# Mutations in a minibinder against an Idiomarinaceae DUF5640 protein

The target was a DUF5640 domain-containing protein from Idiomarinaceae.

Target sequence: MKSYNYLLMAAVSLFGLSACSDGPGELEGKWQIDNAIFKSTVIYRDGEEETMGIISPVSYRHEGNDVYVTYESGLMEGHTIRYTQVNTDEFQFEGGTLKRIE

Starting binder sequence: QYVSAFILFARAEITQLMRDVDDIVENGGSDARIRATDSGLVSAQGDVQAVFDMVERELEAAGSSEKLERWLKVLRKFLKAIRETLFRLRNH

Predicted complex (target, then binder):
């Protein structure tokens, strides 16, 4: 009876690791940041963010329609931005709107 | 309102300026490049300070906000980086 508990725990650990996604998901691609003051471009890729040619390592966490981007190094290390998907080509965040370019 | 977008934009600009100073300190630079880089750092310092002051006023009005405190922490790091970079440029 006790040996089944070890097998179940091992199986859950293996599947749990494979179920998590660290990729950008729907946030992947090239986006224009649209607000009243700034027009700028941000690119999200697997493990990376690019703005004005500066590449920064990031991680992603998905919760429903939300994508949380955490900066893993540099001036913004430890800072997290929450993007909420409105449709396939649009996210909202505290700084305005991401509108897909590519 | 615009702080999160400003932070993204300013981070990239400050990083490029820091790279420019690294290059000037290591390899030298023209007077024109040094003046342009210095001017860019002074301008970035002013912009970041203005946003910092605005967020600080909003935090005072709100009394407490984890979001505003996180933004101040990032903006403080930006100001520190700019000041240190200016010092390096001016004393190379």
């Amino acid at each position: 009876m006790k040996s089944y508990n070890y097998l179940l725990m091992a199986a859950v650990s293996l599947f749990g690791l494979s179920a998590c996604s660290d990729g950008p998901g729907e946030l992947e691609g090239k986006w224009q940041i649209d607000n009243a003051i700034f027009k700028s471009t941000v690119i999200y890729r697997d493990g990376e963010e690019e703005t004005m040619g500066i590449i920064s390592p990031v991680s992603y966490r998905h919760e429903g329609n939300d994508v949380y981007v955490t900066y893993e190094s540099g001036l913004m290390e430890g800072h997290t931005i929450r993007y909420t998907q409105v449709n396939t080509d649009e996210f909202q965040f505290e700084g305005g709107t991401l509108k897909r370019i590519e | 309102q615009y702080v999160s977008a400003f932070i993204l934009f300013a981070r990239a600009e400050i990083t490029q300026l820091m790279r420019d100073v690294d290059d000037i300190v290591e390899n030298g630079g023209s007077d024109a490049r040094i003046r342009a880089t210095d001017s860019g750092l002074v301008s970035a310092q002013g912009d970041v300070q203005a946003v910092f002051d605005m967020v600080e006023r909003e935090l005072e009005a709100a009394g407490s906000s984890e979001k505003l405190e996180r933004w101040l922490k990032v903006l403080r790091k930006f100001l520190k980086a700019i000041r240190e970079t200016l010092f390096r440029l001016r004393n190379h």

All structures and binding outcomes here were predicted by computation, and none was measured.

## 1. A12T/K67D/F78Y

In the starting binder, A12 on helix 1 sat against target T51, M52 and I54. On helix 3, K67 formed a salt bridge with target E94, and F78 covered target L75 and M76. Predicted affinity was far lower after A12T/K67D/F78Y, and the binder could not be placed reliably. Crowding by threonine, repulsion between aspartate and target E94, or a poorly accommodated tyrosine hydroxyl could each have contributed.

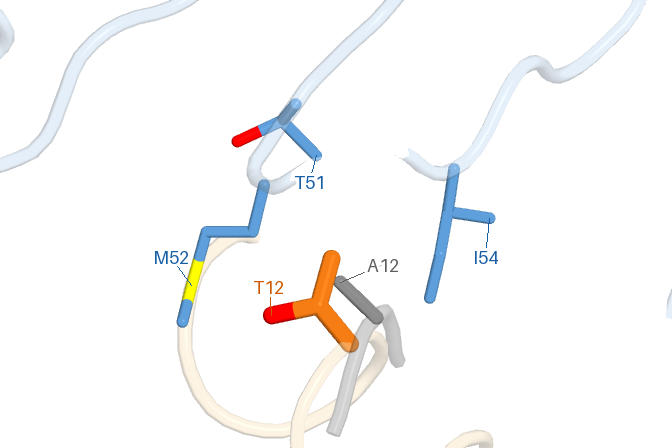
A12T beside target T51, M52 and I54, with the old side chain gray, the new one orange and target residues blue. Only one of the repeated predictions is pictured each time, with dashes for its possible hydrogen bonds; some don't hold up in repeat predictions, and the text doesn't count them.

## 2. S4A/R11I

Both mutations removed polar groups from helix 1. Binder S4 had touched target F93 and E94, while R11 had made a salt bridge to target E49, hydrogen-bonded to S56 and lain along L75 and M76. The pair was computed to be strongly unfavorable. No dependable complex emerged, so the loss of those polar groups remained only a possible cause.

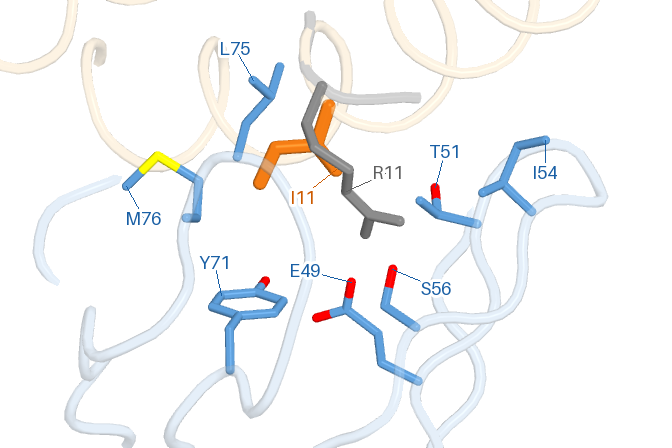
R11I among target residues including E49, S56, L75 and M76.

## 3. Y2M

Binder Y2, in the loop before helix 1, rested on target I37. With methionine there, the design was expected to be a stronger binder, and it became the parent for the next mutations. M2 only grazed target I37. Elsewhere, binder L8 traded target I81 for F38, and binder R19 gained a hydrogen bond to the backbone of target M52. The benefit may have come from this repositioning.

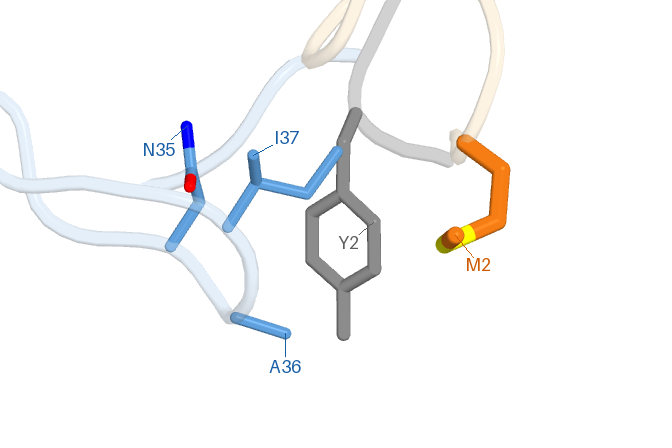
Y2M next to target N35, A36 and I37.

## 4. L8I

In the new parent, L8 on helix 1 contacted target I33, F38 and F93. Changing it to isoleucine was expected to hurt. I8 kept target I33 but exchanged the aromatic rings for I81, and binder R19 lost its hydrogen bond. Branching closer to the backbone may have disturbed the arrangement this parent had adopted.

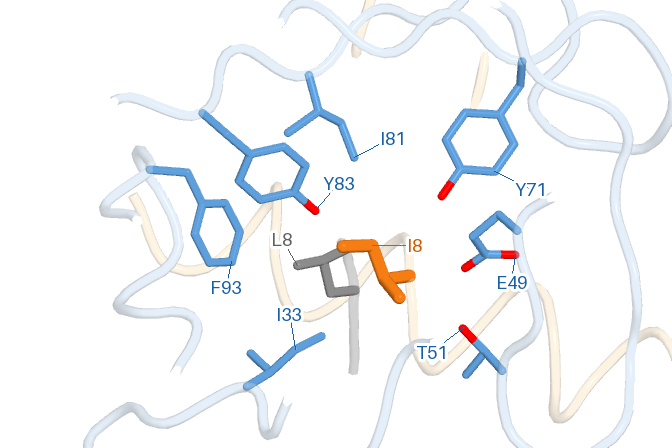
L8I with surrounding target residues, including I33, I81 and F93.

## 5. M2Y/I7L/L8I

This design restored tyrosine at position 2 and swapped two neighboring helix 1 residues. Binder M2 had grazed target I37, binder I7 had touched target M76, and binder L8 had met target I33, F38 and F93. Predicted affinity was much higher, and all three mutations were carried forward.

Y2 again rested on target I37, L7 spanned target M76 and H79, and I8 fitted among target I33, T51 and I81. Since L8I alone had been unfavorable, its value apparently depended on position 2, position 7 or both.

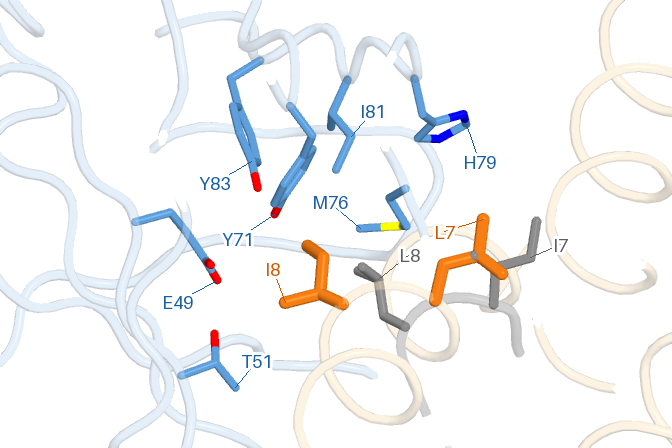
L8I and I7L near target T51, M76, H79 and I81.

## 6. F9S/T15K

On helix 1, F9 lay against target M52 and T15 against target I54. F9S/T15K was expected to give a much weaker binder. S9 hydrogen-bonded to target S40 and K15 still reached target I54, though binder F6 and Q16 lost their packing. The hydrogen bond may have been poor compensation for lost hydrophobic surface, or lysine may have been ill suited to a nonpolar neighbor.

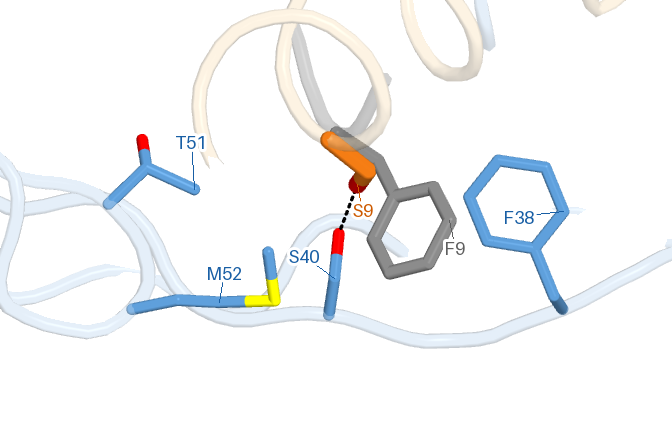
F9S facing target F38, S40, T51 and M52.

## 7. E13R/K77A/F78R

Binder E13 on helix 1 lay at the fringe of target M52. On helix 3, K77 skimmed target L75 and E77, while F78 pressed on target L75 and M76. Together, E13R/K77A/F78R lowered predicted affinity sharply and left the binding arrangement uncertain. F78R was the likeliest cause, since it put a charge where a ring had covered hydrophobic side chains, but it was not tested alone.

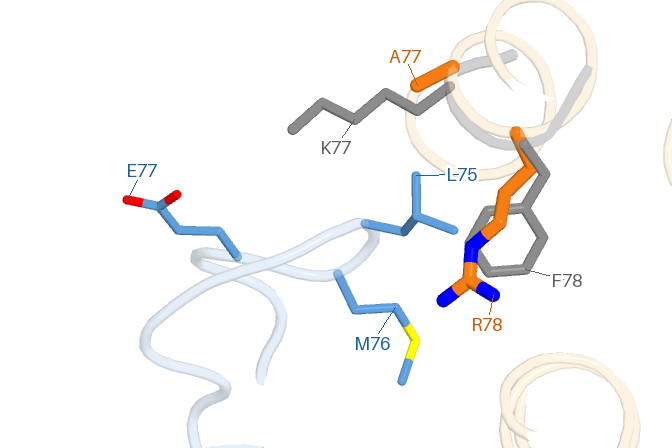
F78R and K77A, laid onto the parent's pose, by target L75, M76 and E77.

## 8. A12G

A12G removed the binder methyl group that nestled among target T51, M52 and I54. This small change was computed to be highly unfavorable. Glycine lost target T51 and scarcely reached M52 and I54. The methyl probably filled a small hollow, and glycine's flexibility may also have destabilized helix 1.

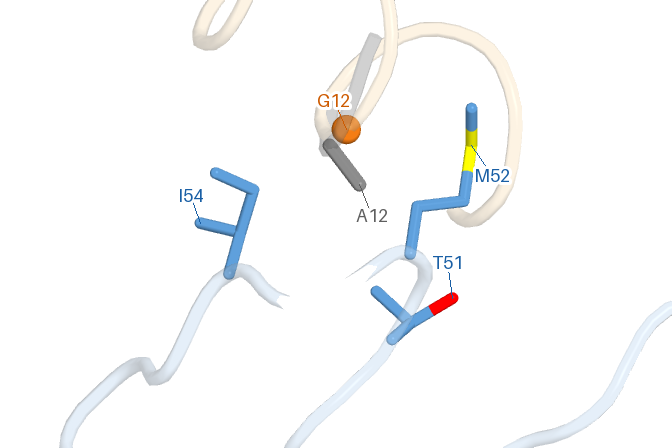
A12G opposite target T51, M52 and I54.

## 9. F9V/R11N

Two large helix 1 side chains were shortened. F9 had contacted target M52, and R11 had hydrogen-bonded to target S56 while leaning on Y71 and M76. Predicted affinity was higher, making this design the parent.

V9 touched both F38 and M52 of the target, N11 kept only target M76, and binder A81 came against target L75. Smaller side chains may have let the helices settle more snugly, although neither mutation could be credited separately.

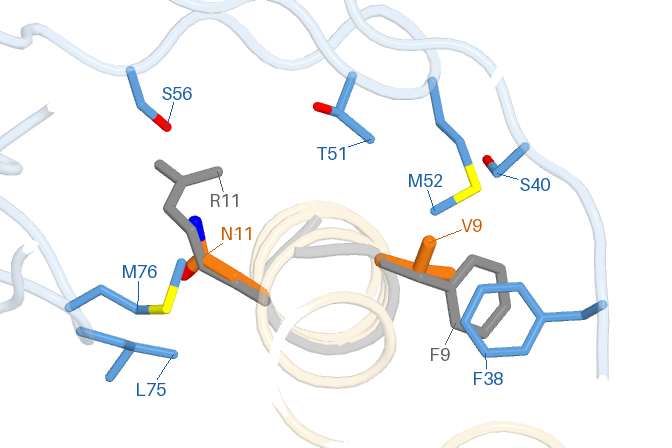
R11N and F9V with target F38, M52, S56 and M76.

## 10. A5Y/W71L

Binder A5 on helix 1 was tucked against target F38, F93 and G95, and binder W71 on helix 3 lay on target E94. A5Y/W71L was expected to hurt badly. Y5 reached target I33 but lost F93, while L71 left target E94 and merely brushed H79. Tyrosine was plausibly too bulky for the site, and leucine too small to replace the indole ring.

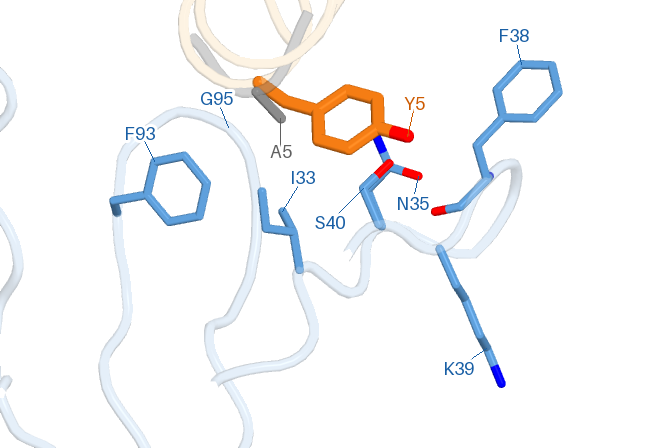
A5Y amid target I33, F38, F93 and G95.

## 11. V9I/R19K

These conservative helix 1 mutations replaced V9, which contacted target F38 and M52, and R19, which hardly reached target I54. Predicted affinity was about the same, so the parent was kept. I9 touched target F38 and S40, and K19 stayed peripheral. Position 9 seemed to accept either branched hydrophobic residue.

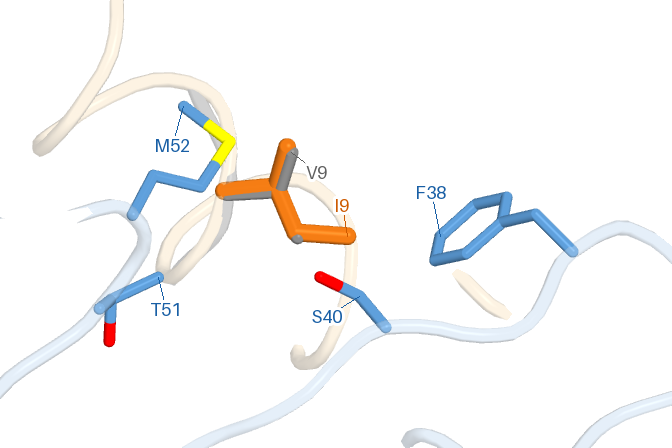
V9I alongside target F38, S40, T51 and M52.

## 12. L7A/I8L/K77L

In the parent, L7 lightly touched target M76 and H79, I8 sat among target I33, T51 and I81, and K77 skimmed target L75 and E77. With L7A/I8L/K77L, the design was expected to be a far weaker binder.

A7 met target M76, L8 lost target I81, and L77 remained marginal. Binder V9 and W71 also lost contacts, with target M52 and E94 respectively. Breaking up the L7 and I8 pair was a reasonable explanation, consistent with design 5.

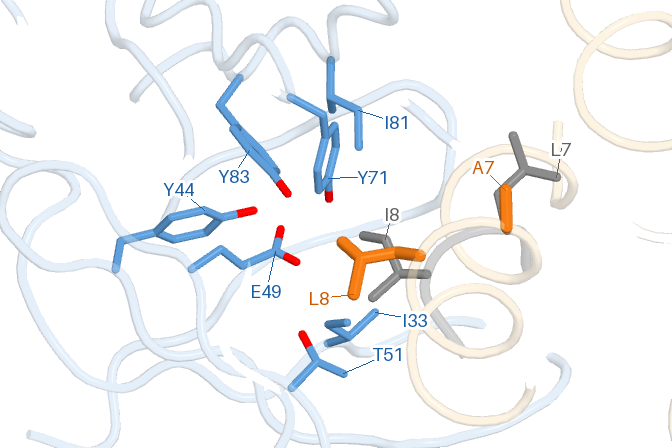
I8L and L7A with target I33, T51 and I81 among the residues drawn.

## 13. F6D/N11M

On helix 1, F6 leaned on target F38 and N11 on target M76. F6D/N11M was computed to be very unfavorable, and no reliable bound structure was obtained. Aspartate replaced an aromatic contact with a charge, which could have been costly. As in design 2, position 11 became hydrophobic, but again a second mutation obscured its effect.

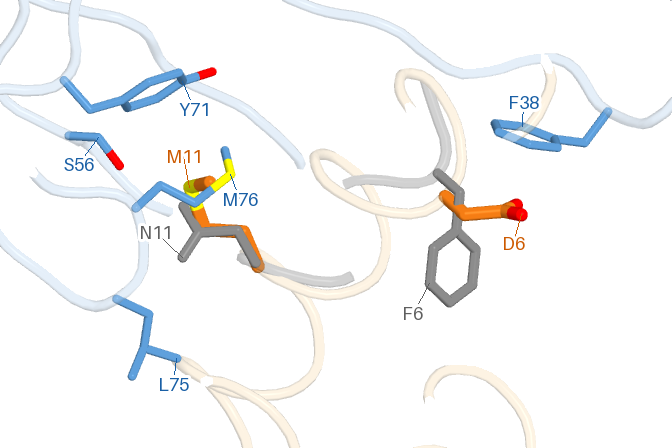
N11M and F6D, laid onto the parent's pose, near target F38, S56 and M76.

## 14. V74S

Binder V74 on helix 3 contacted target M76 and H79. Serine at this position lowered predicted affinity. It hydrogen-bonded to target H79 but gave up M76, and binder A81 came away from target L75. This patch appeared to value nonpolar coverage above an added hydrogen bond.

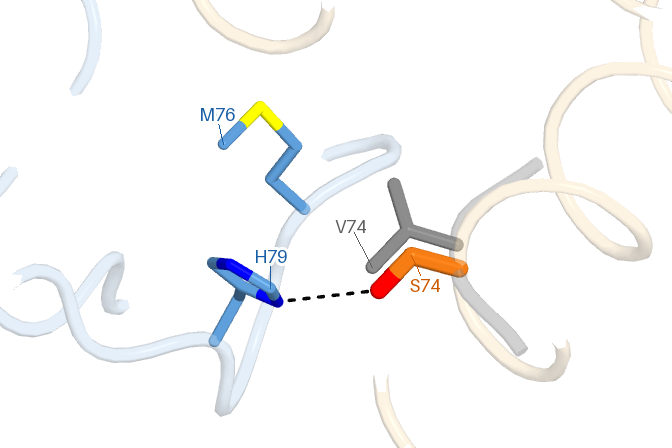
V74S beside target M76 and H79.

## 15. S4N/Q16R

Binder S4, early in helix 1, touched target F93 and E94, and Q16 farther along touched target I54. S4N/Q16R was computed to be roughly neutral and was not retained. N4 hydrogen-bonded to target H79 and met I81 and F93, R16 kept target I54, and binder N11 gained a hydrogen bond to target S56. The new bonds may only have repaid the cost of removing water from polar groups.

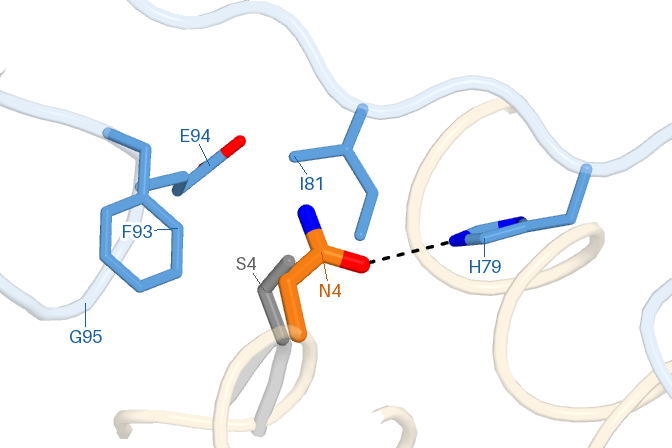
S4N near target H79, I81, F93, E94 and G95.

## 16. A5Y/F6M

Here A5Y was paired with its helix 1 neighbor F6M. A5 had fitted against target F38, F93 and G95, and F6 against target F38. The result was expected to be a weaker binder. Y5 contacted target I33, F38, S40 and G95, M6 found no lasting partner, and binder Y2 lost target I37. Both designs containing A5Y were unfavorable, suggesting limited room at position 5, though neither isolated it.

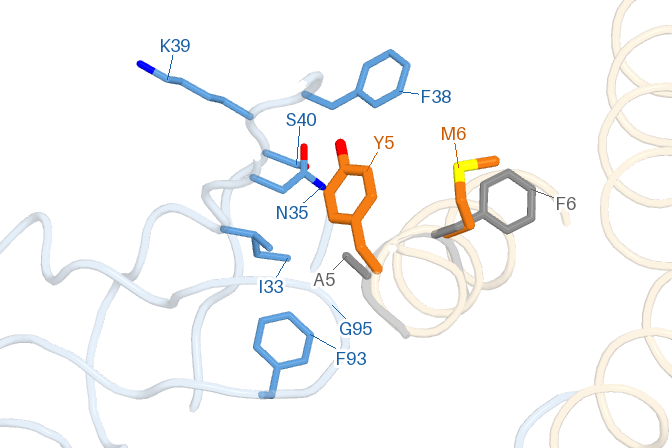
A5Y and F6M with target I33, F38, S40 and G95.

## 17. E13K

E13K reversed the charge of a helix 1 residue that only grazed target M52. Predicted affinity was essentially unchanged, and the parent stayed. Lysine made the same glancing contact, so charge seemed to matter little here. This made E13R a less likely cause of the loss in design 7.

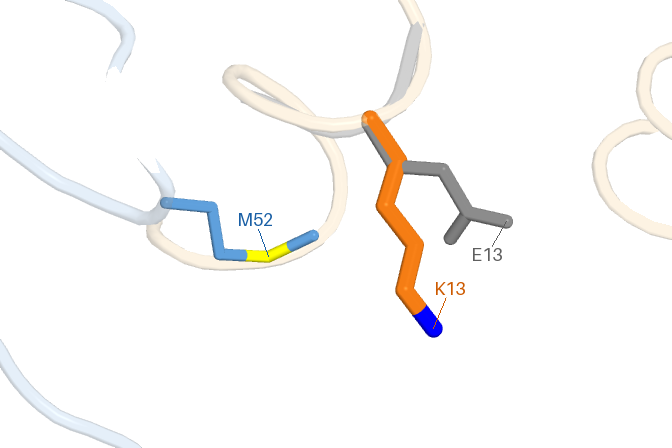
E13K next to target M52.

## 18. K77M

Binder K77 on helix 3 lay at the edge of target L75 and E77. Methionine was expected neither to help nor to hurt, and was not kept. It made only faint contact with target L75. The lysine appeared dispensable, which pointed toward the other mutations in designs 7 and 12.

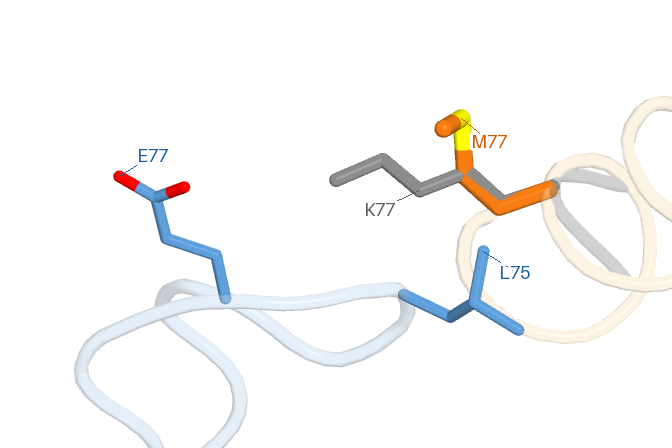
K77M by target L75 and E77.

## 19. A12M

A12M placed a long side chain where the binder's alanine met target T51, M52 and I54. Predicted affinity was lower. M12 kept those neighbors, but binder I8 lost target T51 and binder V9 lost target M52. The extra bulk probably propped helix 1 away from the surface.

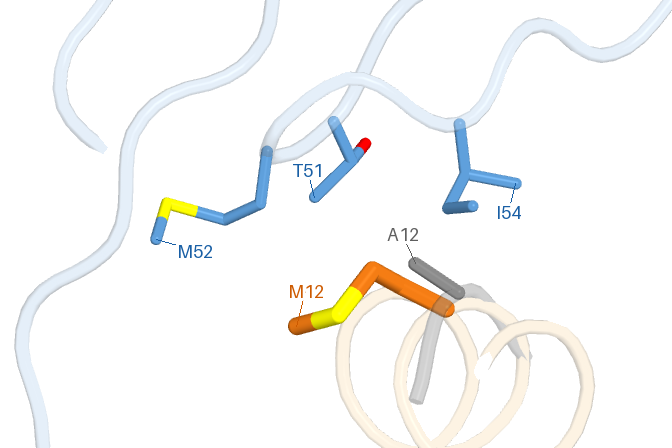
A12M against target T51, M52 and I54.

## The final design and what the predictions favor

The best design overall was design 9, which differed from the start by I7L/L8I/F9V/R11N and had much higher predicted affinity. Its interface was modelled with confidence.

Final binder sequence: QYVSAFLIVANAEITQLMRDVDDIVENGGSDARIRATDSGLVSAQGDVQAVFDMVERELEAAGSSEKLERWLKVLRKFLKAIRETLFRLRNH

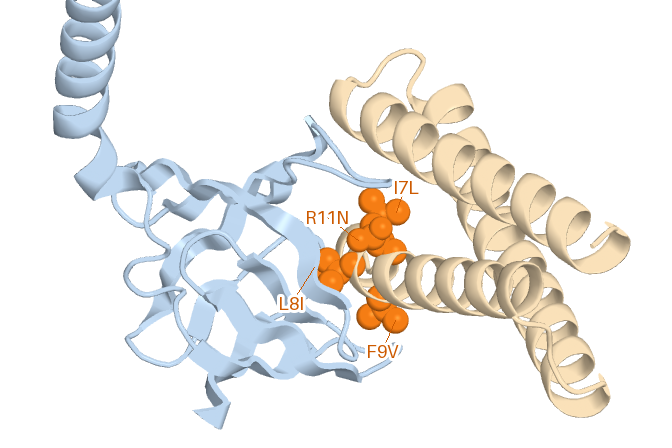
The final complex, with the target pale blue, the binder pale orange and side chains that differ from the start as orange spheres.

The predictions favored a closely fitted, mostly hydrophobic face on helix 1. The clearest preference was for alanine at binder position 12, against target T51, M52 and I54, where both glycine and methionine were unfavorable alone. Position 5, against target F38, F93 and G95, also seemed to need a small residue. Binder I8, among target I33, T51 and I81, was favored in the company of L7 and Y2. Valine or isoleucine suited position 9, and binder F6 was best left against target F38. At position 11, asparagine was favored together with V9, while hydrophobic replacements appeared only in strongly unfavorable pairs.

On helix 3, the predictions favored nonpolar cover for target L75, M76 and H79, supplied by binder V74, F78 and A81. They also supported keeping binder K67 and W71 beside target E94, although these, like F78, were changed only in combinations. Binder positions 13 and 77 tolerated substitution, and positions 4, 16 and 19 appeared to as well.

The changes to avoid, by these predictions, were adding bulk at the small positions, putting glycine at position 12, and replacing hydrophobic contacts with polar or charged side chains, even where a new hydrogen bond formed.